# A nanobody on a sugar-nucleotide acetyltransferase: reading the interface one mutation at a time

## The enzyme and its site

Our target is UDP-4-amino-4,6-dideoxy-N-acetyl-beta-L-altrosamine N-acetyltransferase, from Bacillaceae. As the name says, it places an acetyl group on a nucleotide-linked amino sugar. The chain we work with may be a single domain of the full protein.

Target sequence: MMELRELTEEYLPIVLQWRNSDHVRFVMYNQDKISWEEHQSWFERISNNPAHRVFLYFAEQKPLGLVQISEINKNHKRCYWGFYIGEKDAPKGSGTKMGQLAIDKMFSDLQMNKICAEVMETNKISLAYHKKLGFEREGLFKQHIKNGDSYLNVVTMALLRENWKG

The site combines several kinds of surface. A helix offers W42, E44 and R45, and runs out into a loop with N49 and P50. Another loop brings Y29 and N30. Strands carry Q68, R78, Y80 and E118, and the loop after Q68's strand holds E71. So the binder faces positive charge at R45 and R78, negative charge at E71 and E118, and aromatic and polar surface in between.

The binder is a nanobody, a single antibody domain with three variable loops, CDR1 to CDR3. Residues are numbered sequentially along each chain, not by an antibody scheme.

Starting nanobody: QVQLVESGGGLVQPGGSLRLSCAASGFSLDIYGLYWVRQAPGKGPEWLSHMSRDGETTKYTDSVKGRFTISRDNAKNTLYLQMNSLKPDDTAVYYCVAEDVLDFELSYWGQGTQVTVSS

Backbone model:
């Protein structure tokens, strides 16, 4: 059985372990480890913001990954999403299944019309993953994020409900 | 370098008003989710208000809803908190917080500004 469950305090330790693991951390623009205090502050922040929902992906009662749905705008039926697979040894296809469940939730449970993603141009794996799920590129924010003495381009991508095949 | 500087705090009588400002440098505020948070002596942080990046969605905790208003001026790269009908319980250090857009666990904090509501 594969499902999404809303993040609760019980799972904060494993989520921190995931975020600080090499395979997650090194694809982040900020590659430094997160302290427990920063992690708790994040959980308090999202717990008080209904426009920001965080879910864990479970397979056979084991948490394997994380999905964030942010900037949920009920008037425009639009949101943003982000995600990662936390368990390094998760079964093949876990990322795709997690993505499918999350997209279904955003279009059905949350009644969204448009799902937006912002992906660092250098994150070729994430770009390919979004294309596989049916996202289309909408633009490029040139030099959008300053990082030290350089700048990062951000690709904007989106999936419309009418184009989602389930 | 992301830098946030709060100002506008001070001593005010119950029922009074204050407007807090949070000036940003090194980045544009409109690419971050924005929060006001306060911390009273001996208490944990209380997350008061949130504004989405596009400025279209705002949220308030019940204790301040109807009394406080979050707003942003993109031309001045400044976030505001208008505080009306202040109560002694509003006494705290107030911080503005910008949520990182690529790593949501990261946030950037200002130094804080003291608000004191004398009974």
């Amino acid at each position: 059985m594969m499902e999404l469950r809303e993040l609760t305090e019980e799972y904060l330790p494993i989520v921190l372990q995931w975020r600080n693991s090499d395979h997650v951390r090194f694809v982040m623009y900020n590659q430094d480890k997160i302290s427990w205090e920063e992690h708790q502050s994040w959980f308090e922040r999202i717990s008080n913001n209904p426009a920001h929902r965080v879910f864990l992906y479970f397979a056979e009662q084991k948490p394997l990954g994380l999905v964030q749905i942010s900037e949920i705008n009920k008037n425009h039926k639009r949101c943003y999403w982000g995600f990662y697979i936390g368990e390094k040894d998760a079964p093949k296809g876990s990322g795709t299944k997690m993505g499918q469940l999350a997209i279904d939730k955003m279009f059905s449970d949350l009644q969204m019309n448009k799902i937006c993603a912002e992906v660092m141009e250098t994150n070729k794996i994430s770009l390919a993953y979004h294309k596989k799920l049916g996202f289309e590129r909408e633009g490029l924010f040139k030099q959008h994020i300053k990082n030290g003495d350089s700048y990062l381009n951000v690709v904007t991508m989106a999936l419309l409900r009418e184009n989602w095949k389930g | 370098q992301v830098q946030l500087v709060e100002s506008g705090g001070g001593l005010v009588q119950p029922g009074g008003s204050l407007r807090l400002s949070c000036a940003a440098s090194g980045f544009s505020l409109d690419i971050y989710g924005l929060y006001w948070v306060r911390q009273a002596p001996g208490k944990g942080p209380e997350w008061l208000s949130h504004m989405s990046r596009d400025g279209e969605t705002t949220k308030y905790t019940d204790s301040v809803k109807g009394r406080f208003t979050i707003s942003r001026d993109n031309a001045k790269n400044t976030l505001y908190l208008q505080m009306n009908s202040l109560k002694p319980d509003d006494t705290a250090v107030y911080y503005c917080v910008a949520e990182d857009v690529l790593d949501f666990e990261l946030s950037y904090w200002g130094q804080g500004t003291q608000v004191t509501v004398s009974s």

In its modelled complex, CDR1 and CDR2 cover R45, N49 and the charged patch around E71, while CDR3 reaches from R45 to Y29. Treat everything said here about binding as a prediction: the structures and the outcomes are both computed, and none is measured.

## Along R45 and N49, and across to E71

The first candidate carries two mutations, Y35S in CDR1 and E99D in CDR3. Together they are predicted to be severely damaging, so the starting design remains the best design so far. Before the change, the binder's Y35 lies against the target's R45 and hydrogen-bonds to N49, while E99 forms a salt bridge with the same R45. Afterwards the model offers no placement reliable enough to read contacts from. Y35S removes a large aromatic side chain, and E99D keeps the charge on a shorter one. Either loss could plausibly matter, but the pair arrives together, so we can't divide the blame.

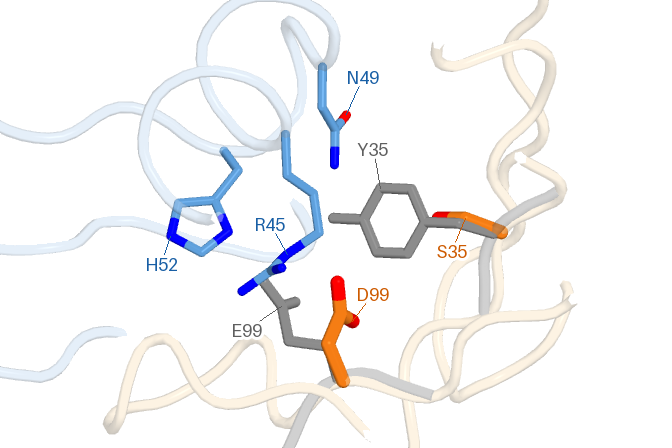
Y35S and E99D laid onto the earlier design's pose, with the old side chains in gray, the new ones in orange and target residues R45, N49 and H52 in blue. The close-ups each come from a single predicted structure, whose polar contacts are dashed; the discussion ignores those that don't recur across predictions.

Next comes R53H in CDR2. It underperforms in silico by a wide margin, and the best design so far stands. R53 sits between two acidic target residues: it rests on E71 and Y80 and makes a salt bridge with E118. With histidine there, the binding pose is no longer predicted with confidence. A likely reason is charge, since histidine is mostly neutral at ordinary pH and arginine is fully positive.

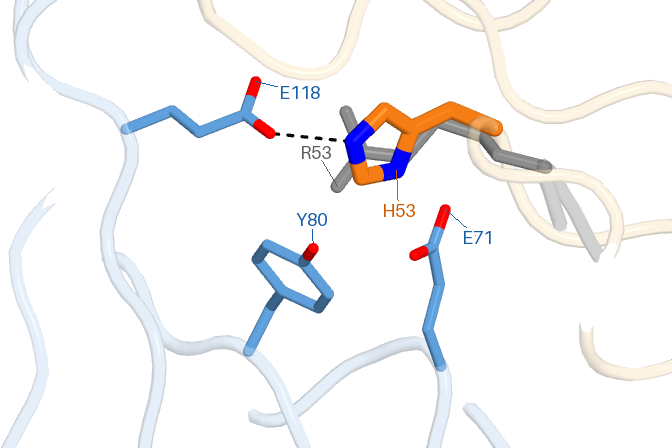
Close-up of R53H with target residues E71, Y80 and E118.

Staying in CDR2, we meet H50R. This one is also predicted to be heavily damaging, and it is set aside. H50 touches a single target residue, N49, through both packing and a hydrogen bond. The arginine version gives no dependable pose. N49 is uncharged, so a longer, positively charged side chain perhaps gains little here and fits less well than the histidine.

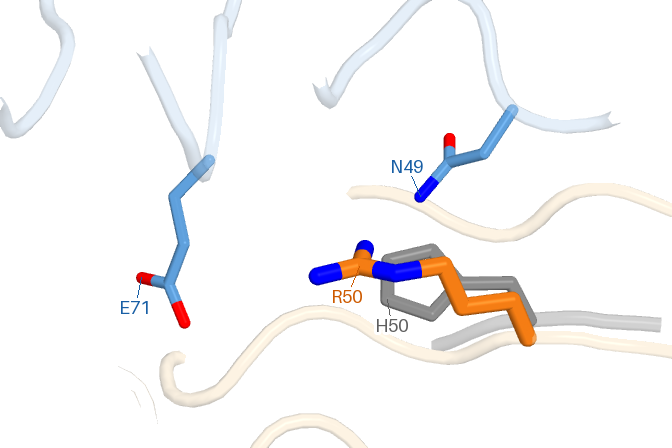
Close-up of H50R with target residues N49 and E71.

## CDR3 over R45 and Q68

Now E99 changes alone, as E99R. The modelled interaction gets much weaker, and the best design so far is unchanged. E99 is the salt-bridge partner of the target's R45. Arginine reverses the binder's charge and sets positive against positive, which is probably enough to explain why the model finds no trustworthy arrangement.

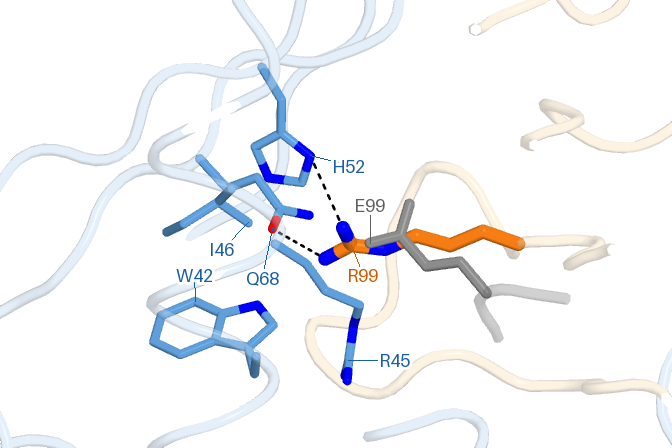
Close-up of E99R with target residues W42, R45, I46, H52 and Q68.

Further along CDR3 is F104, and the candidate is F104E. It is predicted to be strongly damaging, and we keep the design we have. The F104 side chain packs against the target's Q68, while its backbone hydrogen-bonds to R45. The glutamate version yields no pose we can rely on. My inference is that a charged side chain is a poor substitute for an aromatic ring at a position that works by packing.

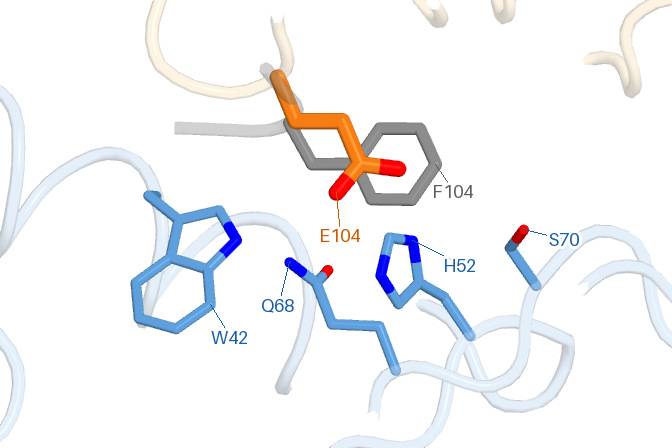
F104E laid onto the earlier design's pose, with target residues W42, H52, Q68 and S70.

## The H144 edge and the charged patch

In CDR1, at the edge of the interface, the candidate is I31R. It outperforms the best design so far in silico, and takes its place. The old I31 only grazes the target's H144, whereas R31 packs against it. The longer side chain probably covers that histidine better. There is a small cost elsewhere, as the framework residue W47 no longer packs on E44. From here on, every candidate carries R31.

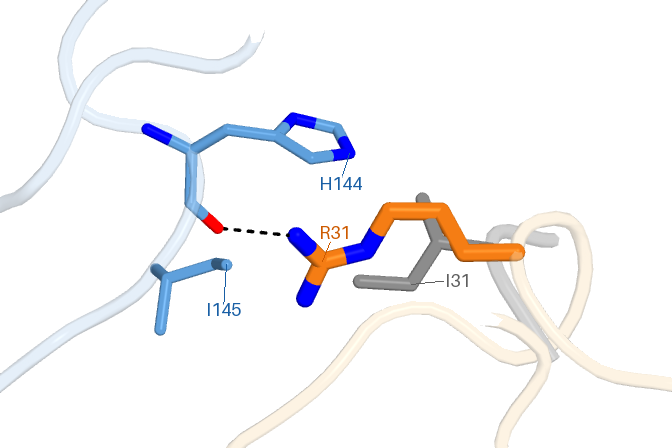
Close-up of I31R with target residues H144 and I145.

With that background we return to CDR2 for R53Q. It is predicted to be severely damaging, and the R31 design remains the best. In that design R53 still packs on E71 and Y80 and still bridges to E118, and its backbone also hydrogen-bonds to E71. Glutamine is polar but carries no charge, so it can't form a salt bridge with either acid. That fits the outcome, though with the pose itself uncertain we can't check it contact by contact.

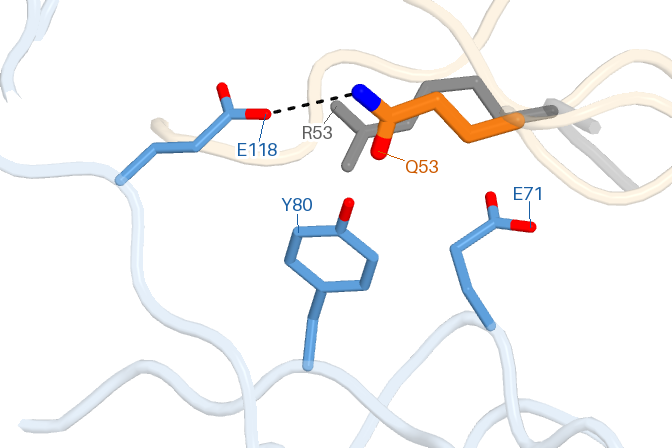
Close-up of R53Q with target residues E71, Y80 and E118.

One residue along, the candidate is D54N. The modelled interaction gets weaker, by a clear but not drastic margin, and the mutation is not kept. This time the pose holds, so we can look inside. D54 makes a salt bridge with the target's R78, although it also sits uncomfortably near E71, which has the same negative charge. N54 merely brushes both. The rest of the interface adjusts: the binder's E56 picks up a salt bridge with R78, and D103 gains hydrogen bonds to the backbone of Y29 and N30. Against that, R53 loses its packing on Y80, E56 its hydrogen bond to H76, and E99 its hydrogen bond to H52. Removing the charge relieves the clash with E71 but gives up D54's own bridge to R78, and the loss seems to weigh more.

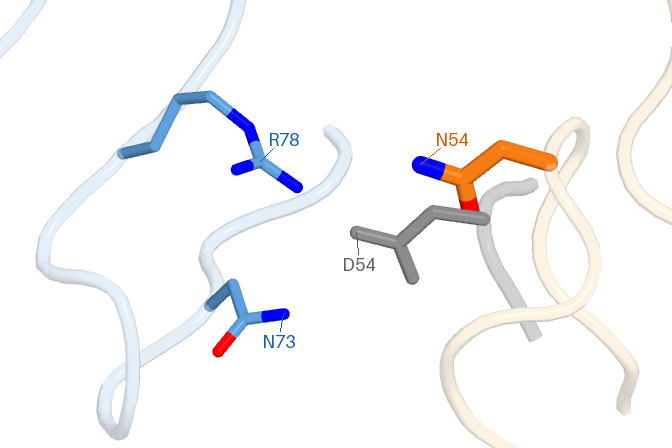
Close-up of D54N with target residues N73 and R78.

Then R53 changes once more, to isoleucine: R53I. It underperforms in silico by a large margin, and the best design so far stays put. The contacts at stake are the same ones to E71, Y80 and E118, and again the model commits to no clear binding mode. Isoleucine has neither charge nor polarity to offer two acidic neighbours, which is a plausible reason for the fall.

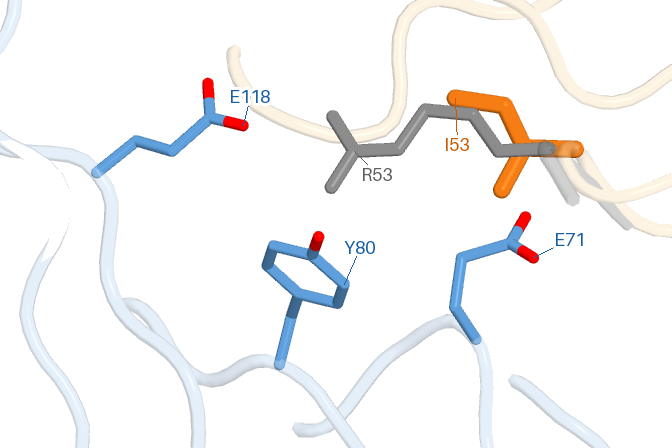
Close-up of R53I with target residues E71, Y80 and E118.

## R45 again, from CDR3

The following candidate pairs E99I with L102F, both in CDR3. The combination is predicted to be highly damaging, and neither mutation is carried forward. In the best design so far, E99 packs on and salt-bridges to the target's R45 and hydrogen-bonds to H52. L102 packs on Y29, E118 and I145. With both changed, no convincing pose emerges. E99I gives up the charge that pairs with R45, which may well contribute, but nothing here isolates it from the bulkier ring of L102F.

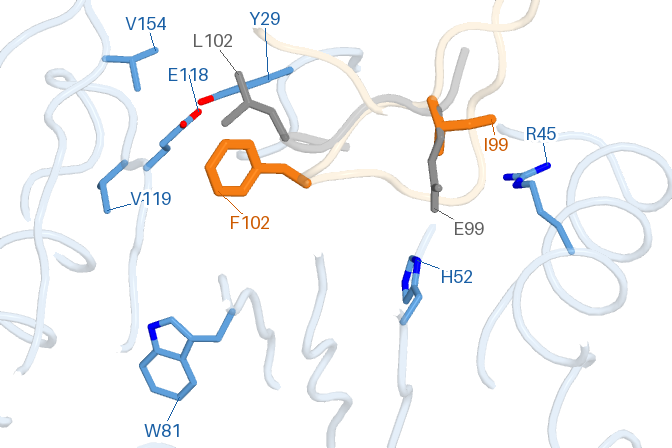
Close-up of E99I and L102F, with target residues including Y29, R45, H52 and E118.

Near the end of CDR3 sits S107, a small residue that hydrogen-bonds to the same R45. The candidate is S107N. It is predicted to be badly damaging, and the best design so far holds its position. Asparagine can hydrogen-bond too, so the ability to do so isn't what is missing. It is larger than serine, and a tight fit is a reasonable guess, but the absence of a reliable pose leaves it as a guess.

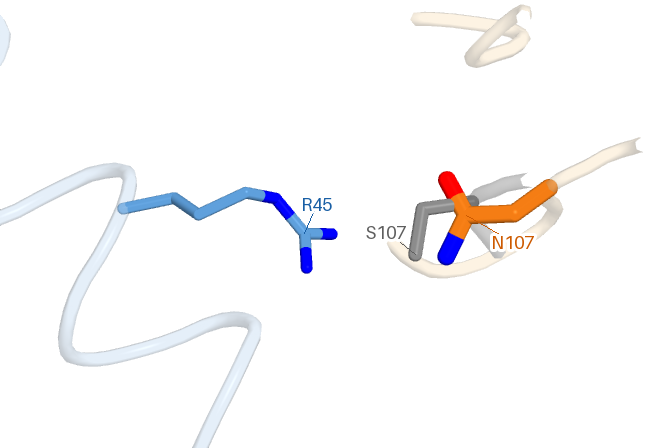
Close-up of S107N with target residue R45.

At the same position we also have S107E. The modelled interaction again gets far weaker, and serine stays. On charge alone one might expect glutamate to suit R45. The prediction disagrees, and no confident complex comes out. Size is the simplest explanation that covers both replacements, since each is bulkier than serine.

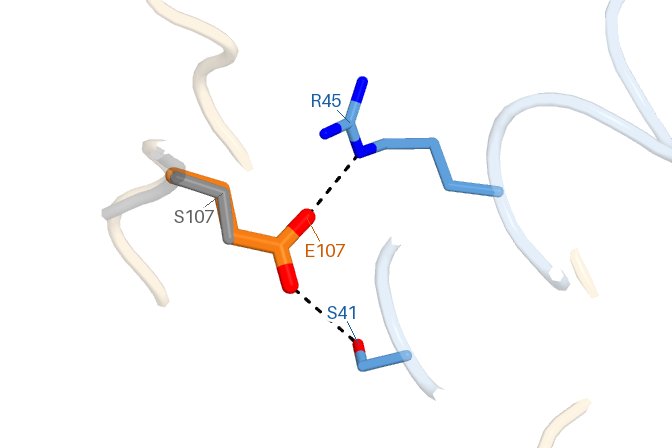
Close-up of S107E with target residues S41 and R45.

## The E71 loop and the strands beside it

Here two mutations come as a pair: T58I in CDR2 and V101I in CDR3. The pair is predicted to be advantageous, and both enter the new best design so far. The contacts tell us little about why. Position 58 has no lasting contact with the target before or after. V101 lightly touches E118, and I101 lightly touches E71 instead. W47 does recover its packing on E44, but that is a modest change, and the gain can't be assigned to either mutation.

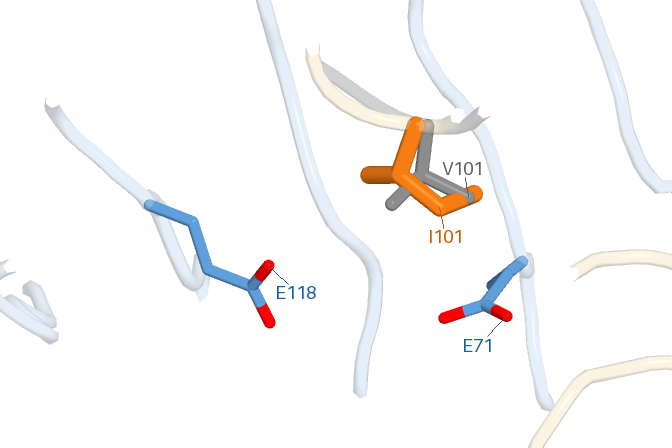
Close-up of V101I with target residues E71 and E118.

Back in CDR2, the candidate is S52N. It outperforms the best design so far in silico by a large margin, and becomes the new one. S52 hardly reaches the target's E71. N52 packs against E71, and its side chain hydrogen-bonds to the backbone of I72. Asparagine is longer than serine and still polar, which suits an exposed loop with backbone groups to satisfy. Y35 also gains packing on N49.

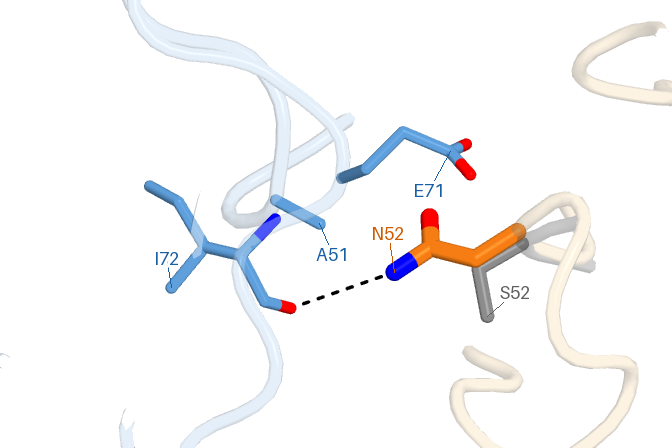
Close-up of S52N with target residues A51, E71 and I72.

On this background D54 changes again, now as D54S. It is predicted to be severely damaging, and aspartate is retained. D54 currently hydrogen-bonds to the target's N73 and salt-bridges to R78. S54 keeps no steady contact at all. E56 does form a salt bridge with R78, and L102 packs on Y29 and I145, but the losses spread: N52 drops its hydrogen bond to I72, R53 its backbone hydrogen bond to E71, and Y35 its packing on N49. Serine is both shorter than aspartate and uncharged, so it likely can't hold R78.

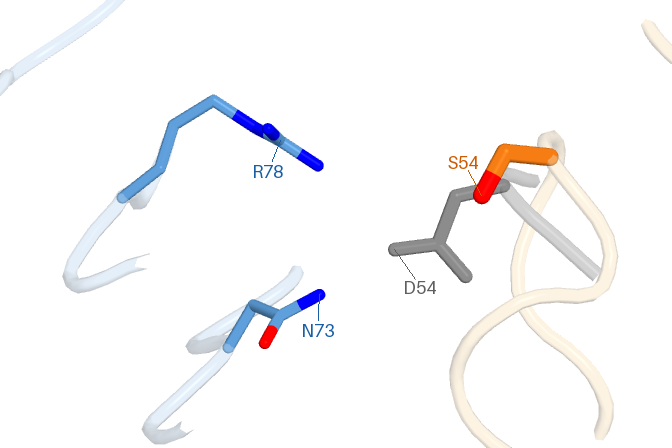
Close-up of D54S with target residues N73 and R78.

We come again to F104, this time as F104V. The modelled interaction gets weaker, plainly though not dramatically, and phenylalanine stays. In the best design so far F104 is well buried: it packs on M28, L66, Q68, G82, F83 and Y84, and its backbone hydrogen-bonds to R19. V104 packs on only W42 and Q68, and the R19 bond disappears. Nearby, I101 loses its backbone hydrogen bond to Q68 and D103 its packing on N30, while L102 gains packing on Y29. Valine is still hydrophobic but smaller, and probably fills less of the pocket.

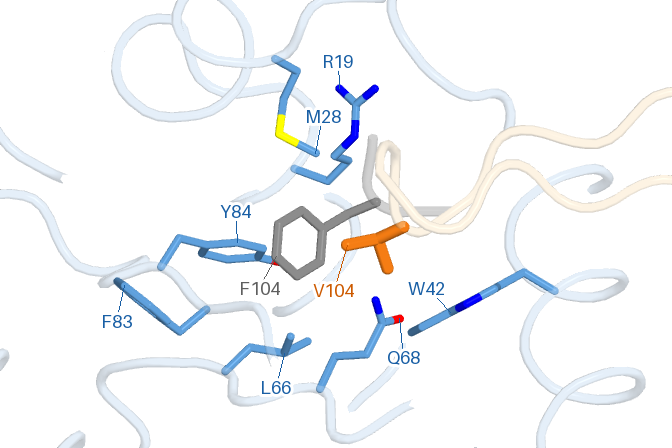
Close-up of F104V with target residues including M28, W42, L66, Q68, F83 and Y84.

## The design we end with

The overall best is therefore the S52N candidate, which combines I31R, S52N, T58I and V101I. It is predicted to bind far better than the starting design, and its modelled interface is confident.

Final nanobody: QVQLVESGGGLVQPGGSLRLSCAASGFSLDRYGLYWVRQAPGKGPEWLSHMNRDGETIKYTDSVKGRFTISRDNAKNTLYLQMNSLKPDDTAVYYCVAEDILDFELSYWGQGTQVTVSS

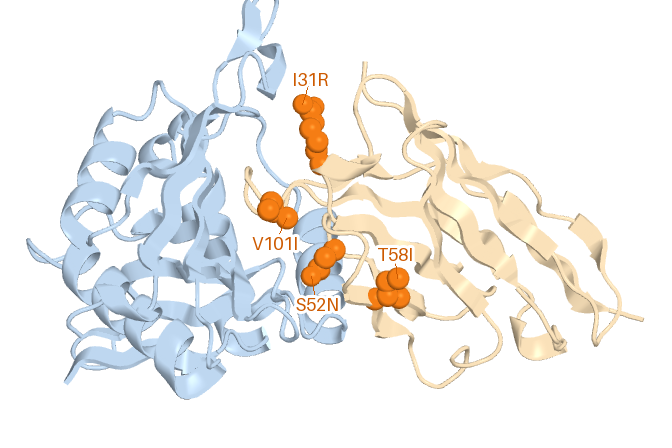
The whole final complex, with the target in pale blue, the binder in pale orange and the side chains that differ from the start as orange spheres.

## What this target wants from a binder

The predictions favor matching charge to charge. Binder position 53 faces E71 and E118 and favors arginine: histidine, glutamine and isoleucine all fare far worse. Position 54 favors aspartate, opposite R78, with asparagine worse and serine much worse. Position 99 favors an acid against R45. Arginine alone fails badly there, while the aspartate and isoleucine results come from double mutants and leave the finer preference open.

They also favor filling the hydrophobic pocket around L66, F83 and Y84. Position 104 wants a large aromatic side chain, as valine loses ground and glutamate loses far more.

Some positions reward restraint. Position 107 favors a small serine beside R45, and position 50 favors histidine over arginine at N49. Others reward reach: a longer polar side chain at position 52 meets E71 and I72, and arginine at position 31 covers H144.

Y35 and L102 make sensible contacts, but each changes only alongside E99, so their individual weight is unknown. The benefit at 58 and 101 is likewise shared and unexplained. What the predictions advise against is clearer: neutral side chains at 53 or 54, positive charge at 99, a charged or undersized residue at 104, and added bulk at 107.